The target is the bacterial CRISPR type III-B/RAMP module-associated protein Cmr5.

Target sequence: MKDQTPLASVLAPETLREIDLYLEEFYSQSVKAGNEMARAGLRTTQIRGLETLVTSASRFSEIINYIKNQAGKDKKGKWLKIASLFLEQLEQIEHKSNEMSRGNPEAALEIKMKLARGWAKQVVAHYLYSALQR

Starting nanobody, numbered sequentially along its chain: EVQLVESGGGLVQPGGSLTLSCAASGFTFSNYAMAWYRQAPGKKRELVAFITRLGIMIYMDSVKGRFTISRDNAKNSVYLQMNSLRAEDTAVYYCAALSLKTGELSWGQGTLVTVSS

Predicted structure:
Amino acid sequence: MKDQTPLASVLAPETLREIDLYLEEFYSQSVKAGNEMARAGLRTTQIRGLETLVTSASRFSEIINYIKNQAGKDKKGKWLKIASLFLEQLEQIEHKSNEMSRGNPEAALEIKMKLARGWAKQVVAHYLYSALQR
Amino acid sequence: EVQLVESGGGLVQPGGSLTLSCAASGFTFSNYAMAWYRQAPGKKRELVAFITRLGIMIYMDSVKGRFTISRDNAKNSVYLQMNSLRAEDTAVYYCAALSLKTGELSWGQGTLVTVSS
């Protein structure tokens, strides 16, 4: 019974390697998302919550709900322009995580959180870099 | 109040190396993203290297593979290792700190790097 150990990874080493490979394949999409976020004219204060979620979220739905909430409350529509791109990329991540999990729901959750965190770190970094070049 | 003090600039021959340092005080360093900018005479200030609070590093194209940004949160310091220096790298280099809370950049006084044969 594994539930009494610390929340240890249920992932095989080869699955951890698959995660790293997929993040590398997905890198260009993360760059695109960050650049589009900067083009939409979001201010650095408006993206602070996404960086916080990268380190604190325990559920994939928290990331999804954050994006939807920002799009819904941004009356100038800047978040709305990028929300569909973000959600499309996260859907790809979720599909890939389900594939990698091979039917194990605990693995699926861990995989999609690792992928979503890697994605979000790159998105925020490239947004900030693009904004700072101004 | 944020204070950033750069050091490590100087005269170096083409192909040489320098390490720039930036000592930070007056804020919680680990909560800030850090950057190096440079400004050559008669040119606009440009972003050279950037490191996020979470450790993602991004470089301008012309310095990729030659420069490395790093940070040491225990020493409240950010570094720029510059290798394979070229004449076009000659500039005043500035350390900058970005607050995500306010969106404001804070600047150091700059350190001069001269690459000349």
């Amino acid at each position: 019974m594994k539930d009494q150990t610390p929340l240890a990874s249920v992932l095989a080493p080869e699955t951890l390697r698959e995660i790293d490979l997929y993040l590398e394949e997905f890198y260009s999409q993360s760059v695109k998302a960050g650049n589009e976020m900067a083009r939409a004219g979001l201010r650095t204060t408006q993206i602070r919550g996404l960086e916080t979620l990268v380190t604190s979220a325990s559920r994939f739905s928290e990331i999804i709900n954050y994006i939807k909430n920002q799009a819904g409350k941004d009356k100038k529509g800047k978040w709305l322009k990028i929300a569909s791109l973000f959600l499309e990329q996260l859907e790809q991540i979720e599909h890939k995580s389900n594939e990698m999990s091979r039917g194990n729901p605990e693995a699926a959750l861990e995989i999609k959180m690792k992928l979503a965190r890697g994605w979000a770190k790159q998105v925020v970094a490239h947004y900030l870099y693009s904004a700072l070049q101004r | 109040e944020v204070q950033l003090v750069e050091s490590g600039g100087g005269l170096v021959q083409p192909g040489g190396s320098l390490t720039l340092s930036c000592a930070a005080s007056g804020f919680t360093f680990s909560n800030y993203a850090m950057a190096w900018y440079r400004q050559a005479p008669g040119k606009k200030r440009e972003l050279v290297a950037f490191i996020t609070r979470l450790g993602i590093m991004i470089y301008m194209d012309s310095v990729k593979g030659r420069f490395t940004i790093s940070r040491d949160n225990a020493k409240n310091s950010v570094y720029l290792q510059m290798n394979s220096l070229r004449a076009e790298d000659t500039a005043v280099y500035y350390c900058a700190a970005l607050s995500l809370k306010t969106g404001e950049l804070s600047w150091g006084q700059g350190t001069l790097v001269t690459v000349s044969s």

The structures and binding effects described here may be plausible, but all are computed predictions rather than measurements.

What happens when the starting nanobody, the first template, receives I56V in CDR2 and L100M and L105F in CDR3?

Result: The mutant is predicted to bind worse, and the template is kept. Originally, binder I56 rests against target K121, Q122 and A125, while binder L100 and L105 meet target L128 and L132, respectively. The mutant docks differently, with V56 at target K68 and L87, M100 at target S84 and F105 grazing target L80. No single substitution can be blamed.

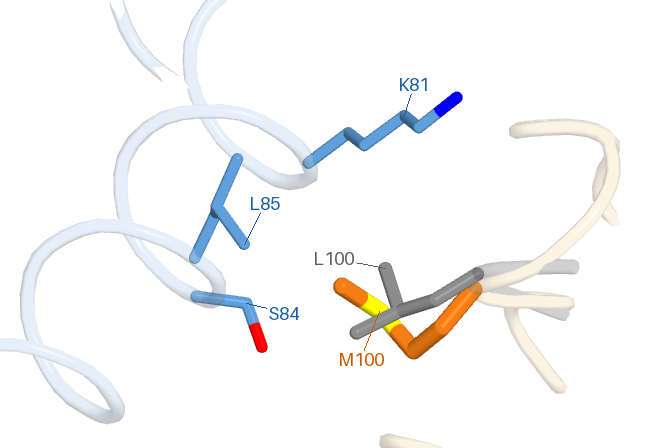
L100M near target K81, S84 and L85, with the old binder laid onto the new pose, the old side chain gray, the new one orange and target residues blue. Each close-up shows one of several predicted models, with close polar atoms joined by dashes; a bond that most other predictions lack is treated as absent in the text.

How does L100M fare alongside its CDR3 neighbour K101S?

Result: Computed binding goes down, so neither is adopted. In the template, binder L100 contacts target L128, and binder K101 brushes target T45 and R48. The mutant cannot be placed reliably, which leaves the cause open.

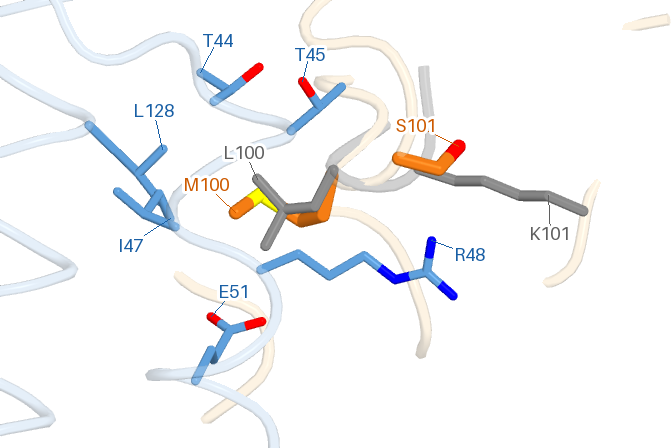
L100M and K101S laid onto the template's pose, near target T45, R48 and L128.

What if L100M is paired with G103D, also in CDR3?

Result: Predicted affinity decreases sharply, and the template stands. Binder G103 only skims target T44 and T45, and aspartate adds charge while restricting the backbone. With no dependable model of the mutant complex, the contacts offer no explanation.

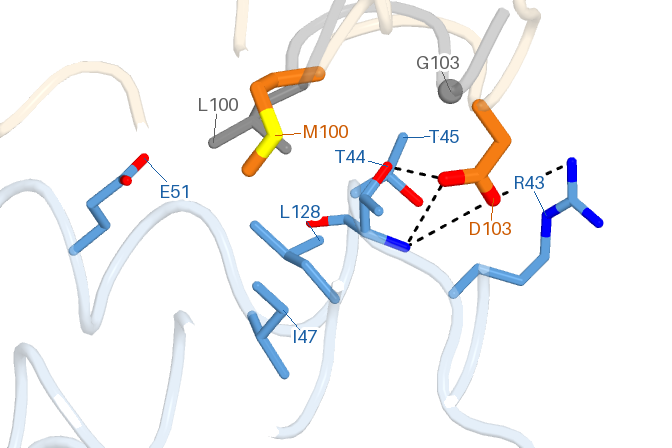
L100M and G103D with target R43, T44, T45 and L128.

What comes of combining G103D with L54E and I56V in CDR2?

Result: The modelled interface improves, and this mutant becomes the template. Binder D103 lies against target T44 and hydrogen-bonds to it, plausibly anchoring CDR3. The smaller V56 keeps target K121 and A125 but loses Q122. Binder E54 retains leucine's contact with target K121, gives up T55 and approaches the similarly charged E51. The hydrogen bond may outweigh that repulsion, but G103D also appeared in the previous mutant, so its company seems to matter.

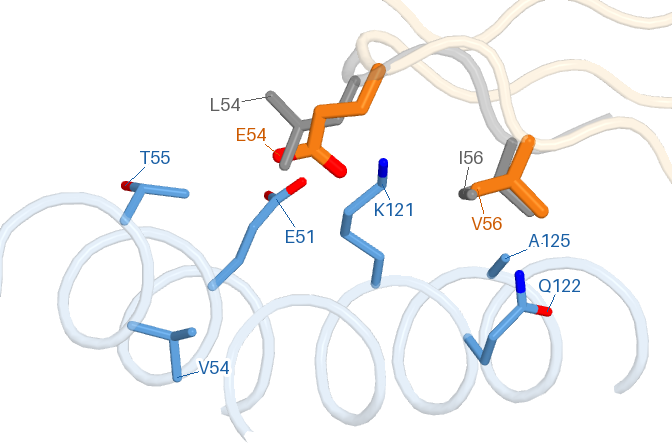
L54E and I56V with target E51, T55, K121, Q122 and A125.

How does the template respond to F50Y in CDR2 and L98M in CDR3?

Result: The pair is predicted to destabilize the complex greatly and is dropped. Binder F50 covers target L128, Y129 and L132, and binder L98 also meets L132. Tyrosine's hydroxyl may be costly to bury on this hydrophobic patch, though the mutant gives no trustworthy pose and L98M could contribute.

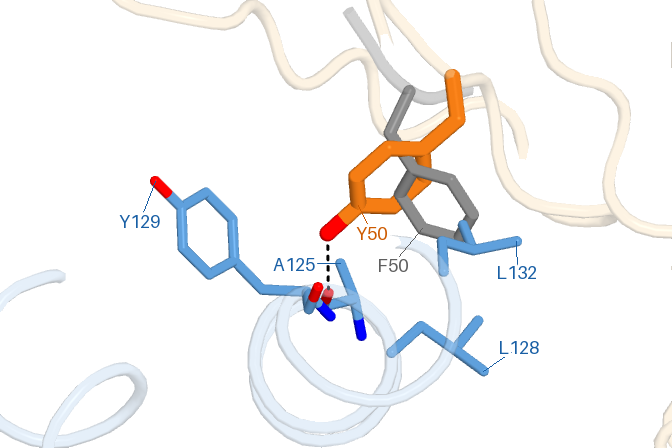
F50Y with target A125, L128, Y129 and L132.

What do two aspartates in CDR2, R53D and E54D, do?

Result: Computed binding is about unchanged, and the template stays. Binder R53 forms a salt bridge with target E51, whereas D53 forms one with target R48. Binder D54, like E54, touches target K121 and sits near E51. One ion pair seems simply to replace another.

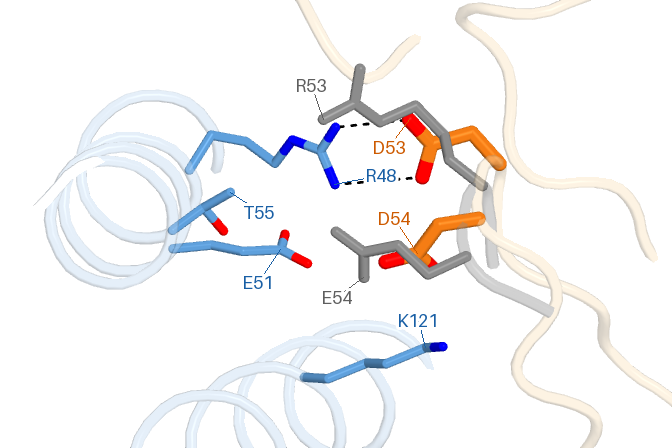
R53D and E54D with target R48, E51, T55 and K121.

What follows from R53S in CDR2 together with T102R in CDR3?

Result: Predicted affinity increases, and both substitutions enter the template. Binder S53 gives up the salt bridge to target E51 without finding another lasting partner, and binder position 102 has none before or after. Elsewhere, binder L98 gains contact with target L128. The salt bridge appears dispensable, but contacts at the substituted positions do not explain the gain.

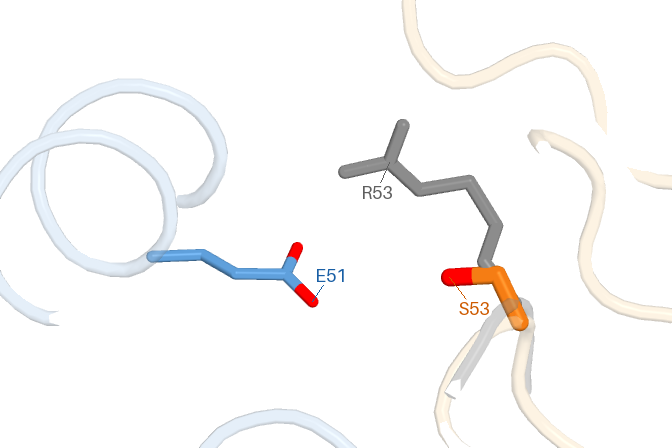
R53S beside target E51.

How do two glutamines, V56Q in CDR2 and D103Q in CDR3, affect the complex?

Result: This mutant is predicted to bind far worse and is set aside. Binder V56 fits against target K121 and A125, and binder D103 hydrogen-bonds to target T44. A longer, neutral polar side chain may suit one or both sites poorly, although no reliable pose is available to show it.

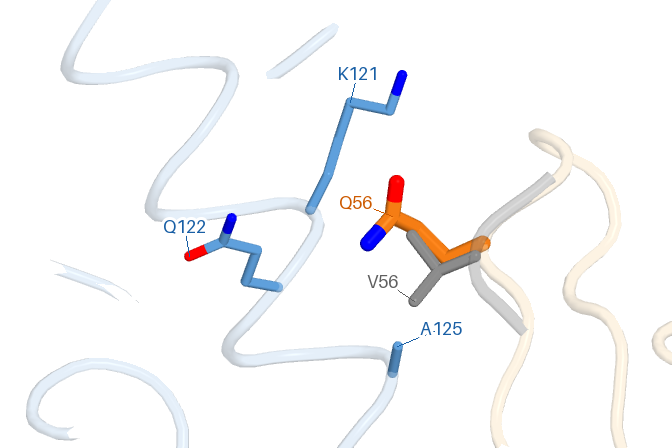
V56Q with target K121, Q122 and A125.

And two prolines, I58P in CDR2 and L100P in CDR3?

Result: Computed binding goes down steeply, leaving the template in place. Binder I58 lies across target A125, H126 and Y129. Binder L100 by now touches target T44, R48 and L128, with a backbone hydrogen bond to T44. The mutant's placement is uncertain, but proline's short reach, rigid backbone and missing amide hydrogen could disturb either site.

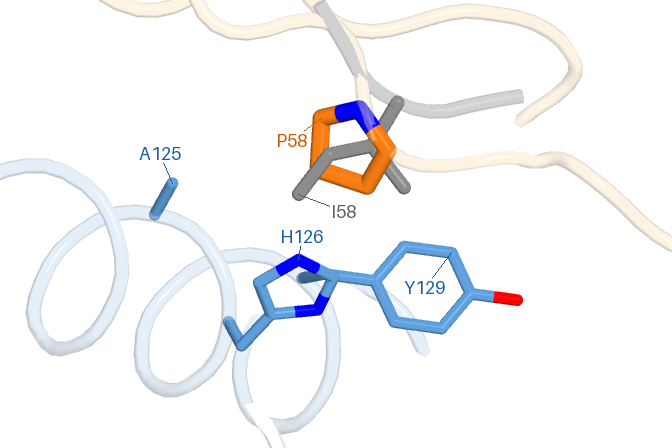
I58P with target A125, H126 and Y129.

What is the effect of F50L in CDR2 with L100M in CDR3?

Result: The substitutions are predicted to stabilize the complex, and both are carried forward. Binder L50 keeps target L128 and Y129 while releasing A125 and L132. Binder M100 preserves leucine's contacts, reaches target I47 and adds a hydrogen bond between its backbone and that of target T45. Binder K101 also settles against target R48. Flexible methionine may seat CDR3 more closely, but given its earlier showings, any benefit probably depends on F50L or the other substitutions present.

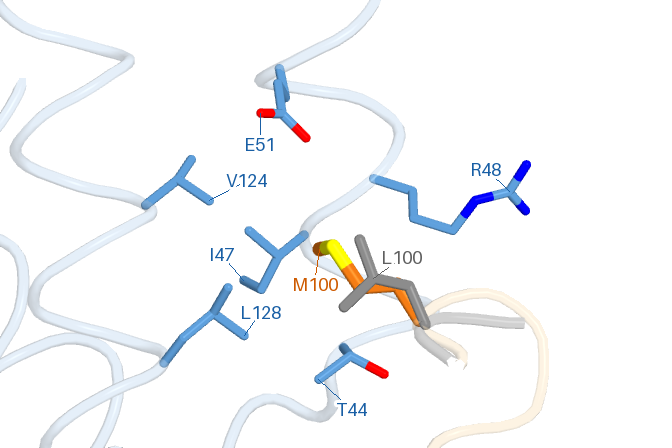
L100M with target T44, I47, R48 and L128.

Where do T52S and S53F, neighbours in CDR2, lead?

Result: The modelled interface deteriorates, and the template is retained. Binder S52 touches target A125 just as threonine does. Binder S53 hardly reaches target E51, whereas F53 lies against target V124 and L128. Although binder D103 gains a hydrogen bond to the target T44 backbone, binder L98 and M100 both lose target L128, and M100 loses its bond to target T45. The aromatic ring may be crowding CDR3 out.

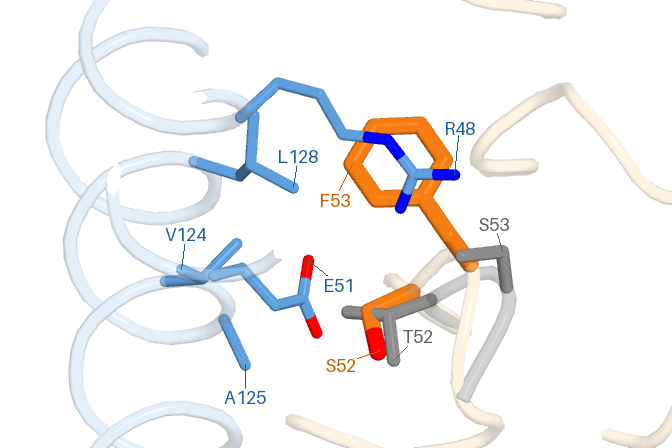
T52S and S53F with target E51, V124, A125 and L128.

What about L50M in CDR2 with M100P in CDR3?

Result: Predicted affinity decreases, so the pair is discarded. Binder M50 adds target A125 and L132 to leucine's contacts, and binder D103 gains a bond to the target T44 backbone. However, P100 keeps only target R48, losing methionine's backbone hydrogen bonds. Binder L98 also leaves target L128, and binder K101 leaves target R48. The CDR3 losses seem to outweigh the gains.

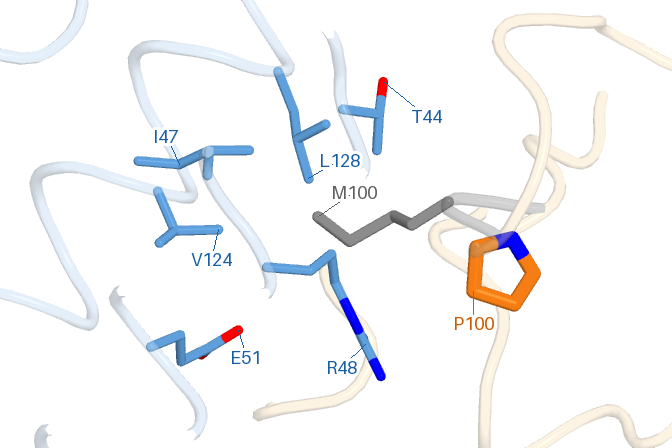
M100P with target T44, I47, R48 and L128.

How do I58L in CDR2 and K101S in CDR3 play out?

Result: The mutant is predicted to bind about as well as the template, which stays. Binder L58 meets target A125, H126 and Y129 as isoleucine does, while S101 trades lysine's packing against target R48 for glancing contact with T45 and R48. Binder V56 reaches target Q122, and the binder Y59 backbone hydrogen-bonds to target Y129, perhaps offsetting that loss.

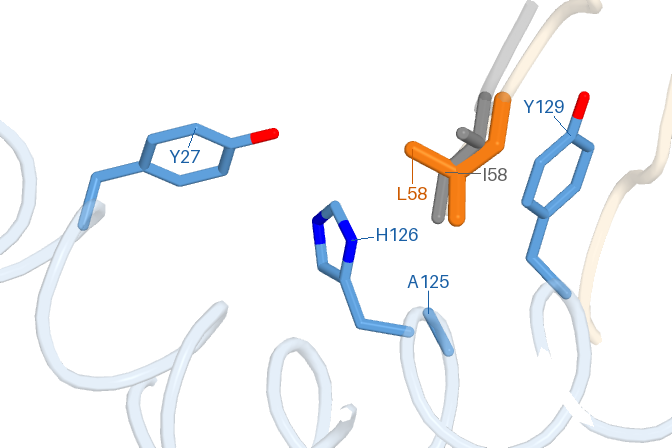
I58L with target A125, H126 and Y129.

What happens with K101F and D103E, both in CDR3?

Result: Computed binding goes down, and neither is kept. Binder E103 preserves aspartate's salt bridge to target R43 and hydrogen bond to T44, adding a bond to the T44 backbone. Binder F101, however, only grazes target T45 and R48. Binder L98 loses target L128, and binder M100 loses its bond to target T45, suggesting a less well seated loop.

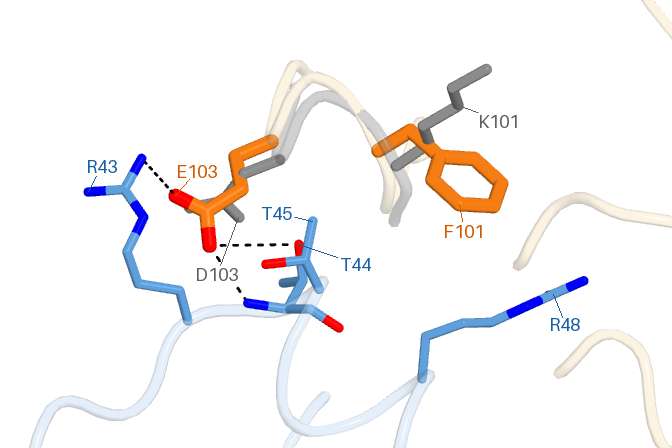
K101F and D103E with target R43, T44, T45 and R48.

How does CDR2 take T52F and I58N?

Result: The mutant is predicted to bind much worse, and the template remains. Binder T52 and I58 both meet target A125, with I58 extending to target H126 and Y129. Phenylalanine may be too bulky here, or asparagine too polar, but the mutant yields no credible pose to tell which.

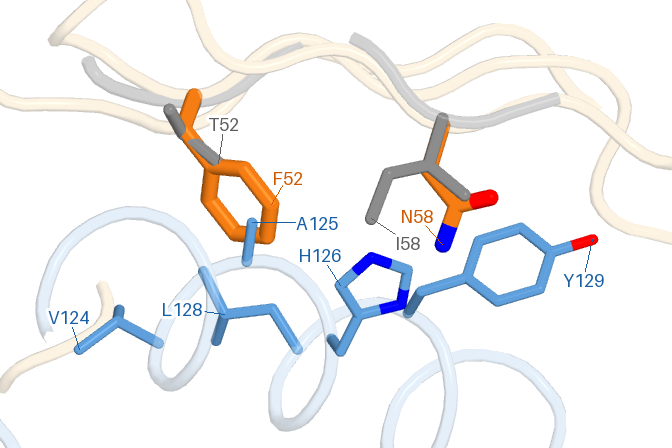
T52F and I58N laid onto the template's pose, near target A125, H126 and Y129.

What do S53I in CDR2 and S99F in CDR3 bring?

Result: The modelled interface deteriorates severely, and both are rejected. Binder S53 and S99 lightly touch target E51 and T44, respectively, and neither replacement holds a consistent contact. Binder framework residue L47 loses target Q133, binder M100 its bond to target T45, and binder K101 its packing against target R48. The added bulk may act indirectly by reshaping the loops.

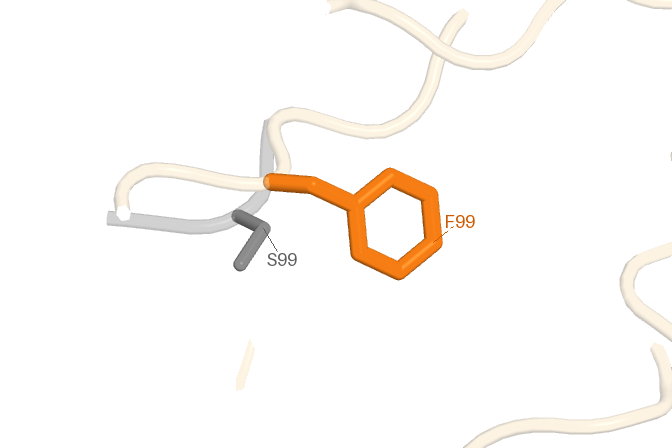
S99F, with no target residue close enough to be drawn.

The best design overall carries F50L, R53S, L54E, I56V, L100M, T102R and G103D. It is predicted to bind far better than the starting nanobody, and its interface is modelled with confidence.

Final sequence: EVQLVESGGGLVQPGGSLTLSCAASGFTFSNYAMAWYRQAPGKKRELVALITSEGVMIYMDSVKGRFTISRDNAKNSVYLQMNSLRAEDTAVYYCAALSMKRDELSWGQGTLVTVSS

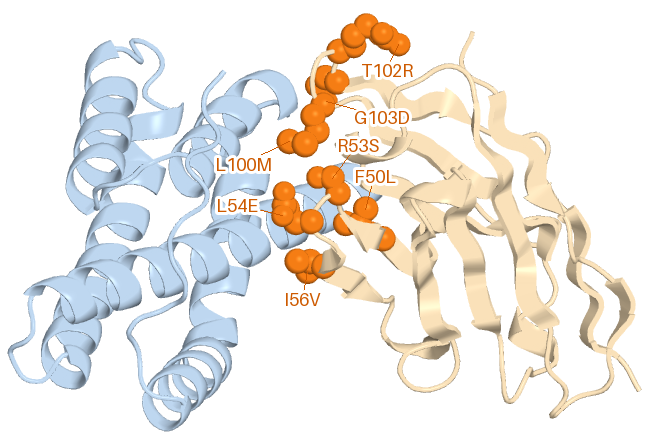
The whole final complex, with the target pale blue, the binder pale orange and side chains that differ from the start as orange spheres.

The predictions favor a binder that covers the target helix from K121 to Q133 with moderately sized, mostly nonpolar side chains: binder L47, L50, T52, V56, I58 (or leucine), L98 and L105. In the framework, binder Y37 hydrogen-bonds to the target L132 backbone, and the binder M60 backbone to target Y129.

They also favor a CDR3 seated against target R43 to R48, using flexible, hydrophobic M100 with its backbone hydrogen bonds, K101 alongside target R48, and acidic D103 for target R43 and T44. They disfavor binder variants with proline at 58 or 100, polar amides at 56 or 58, tyrosine at 50, or bulky hydrophobic residues at 52, 53, 99 or 101. Because every mutant combines substitutions, each of these preferences remains an inference.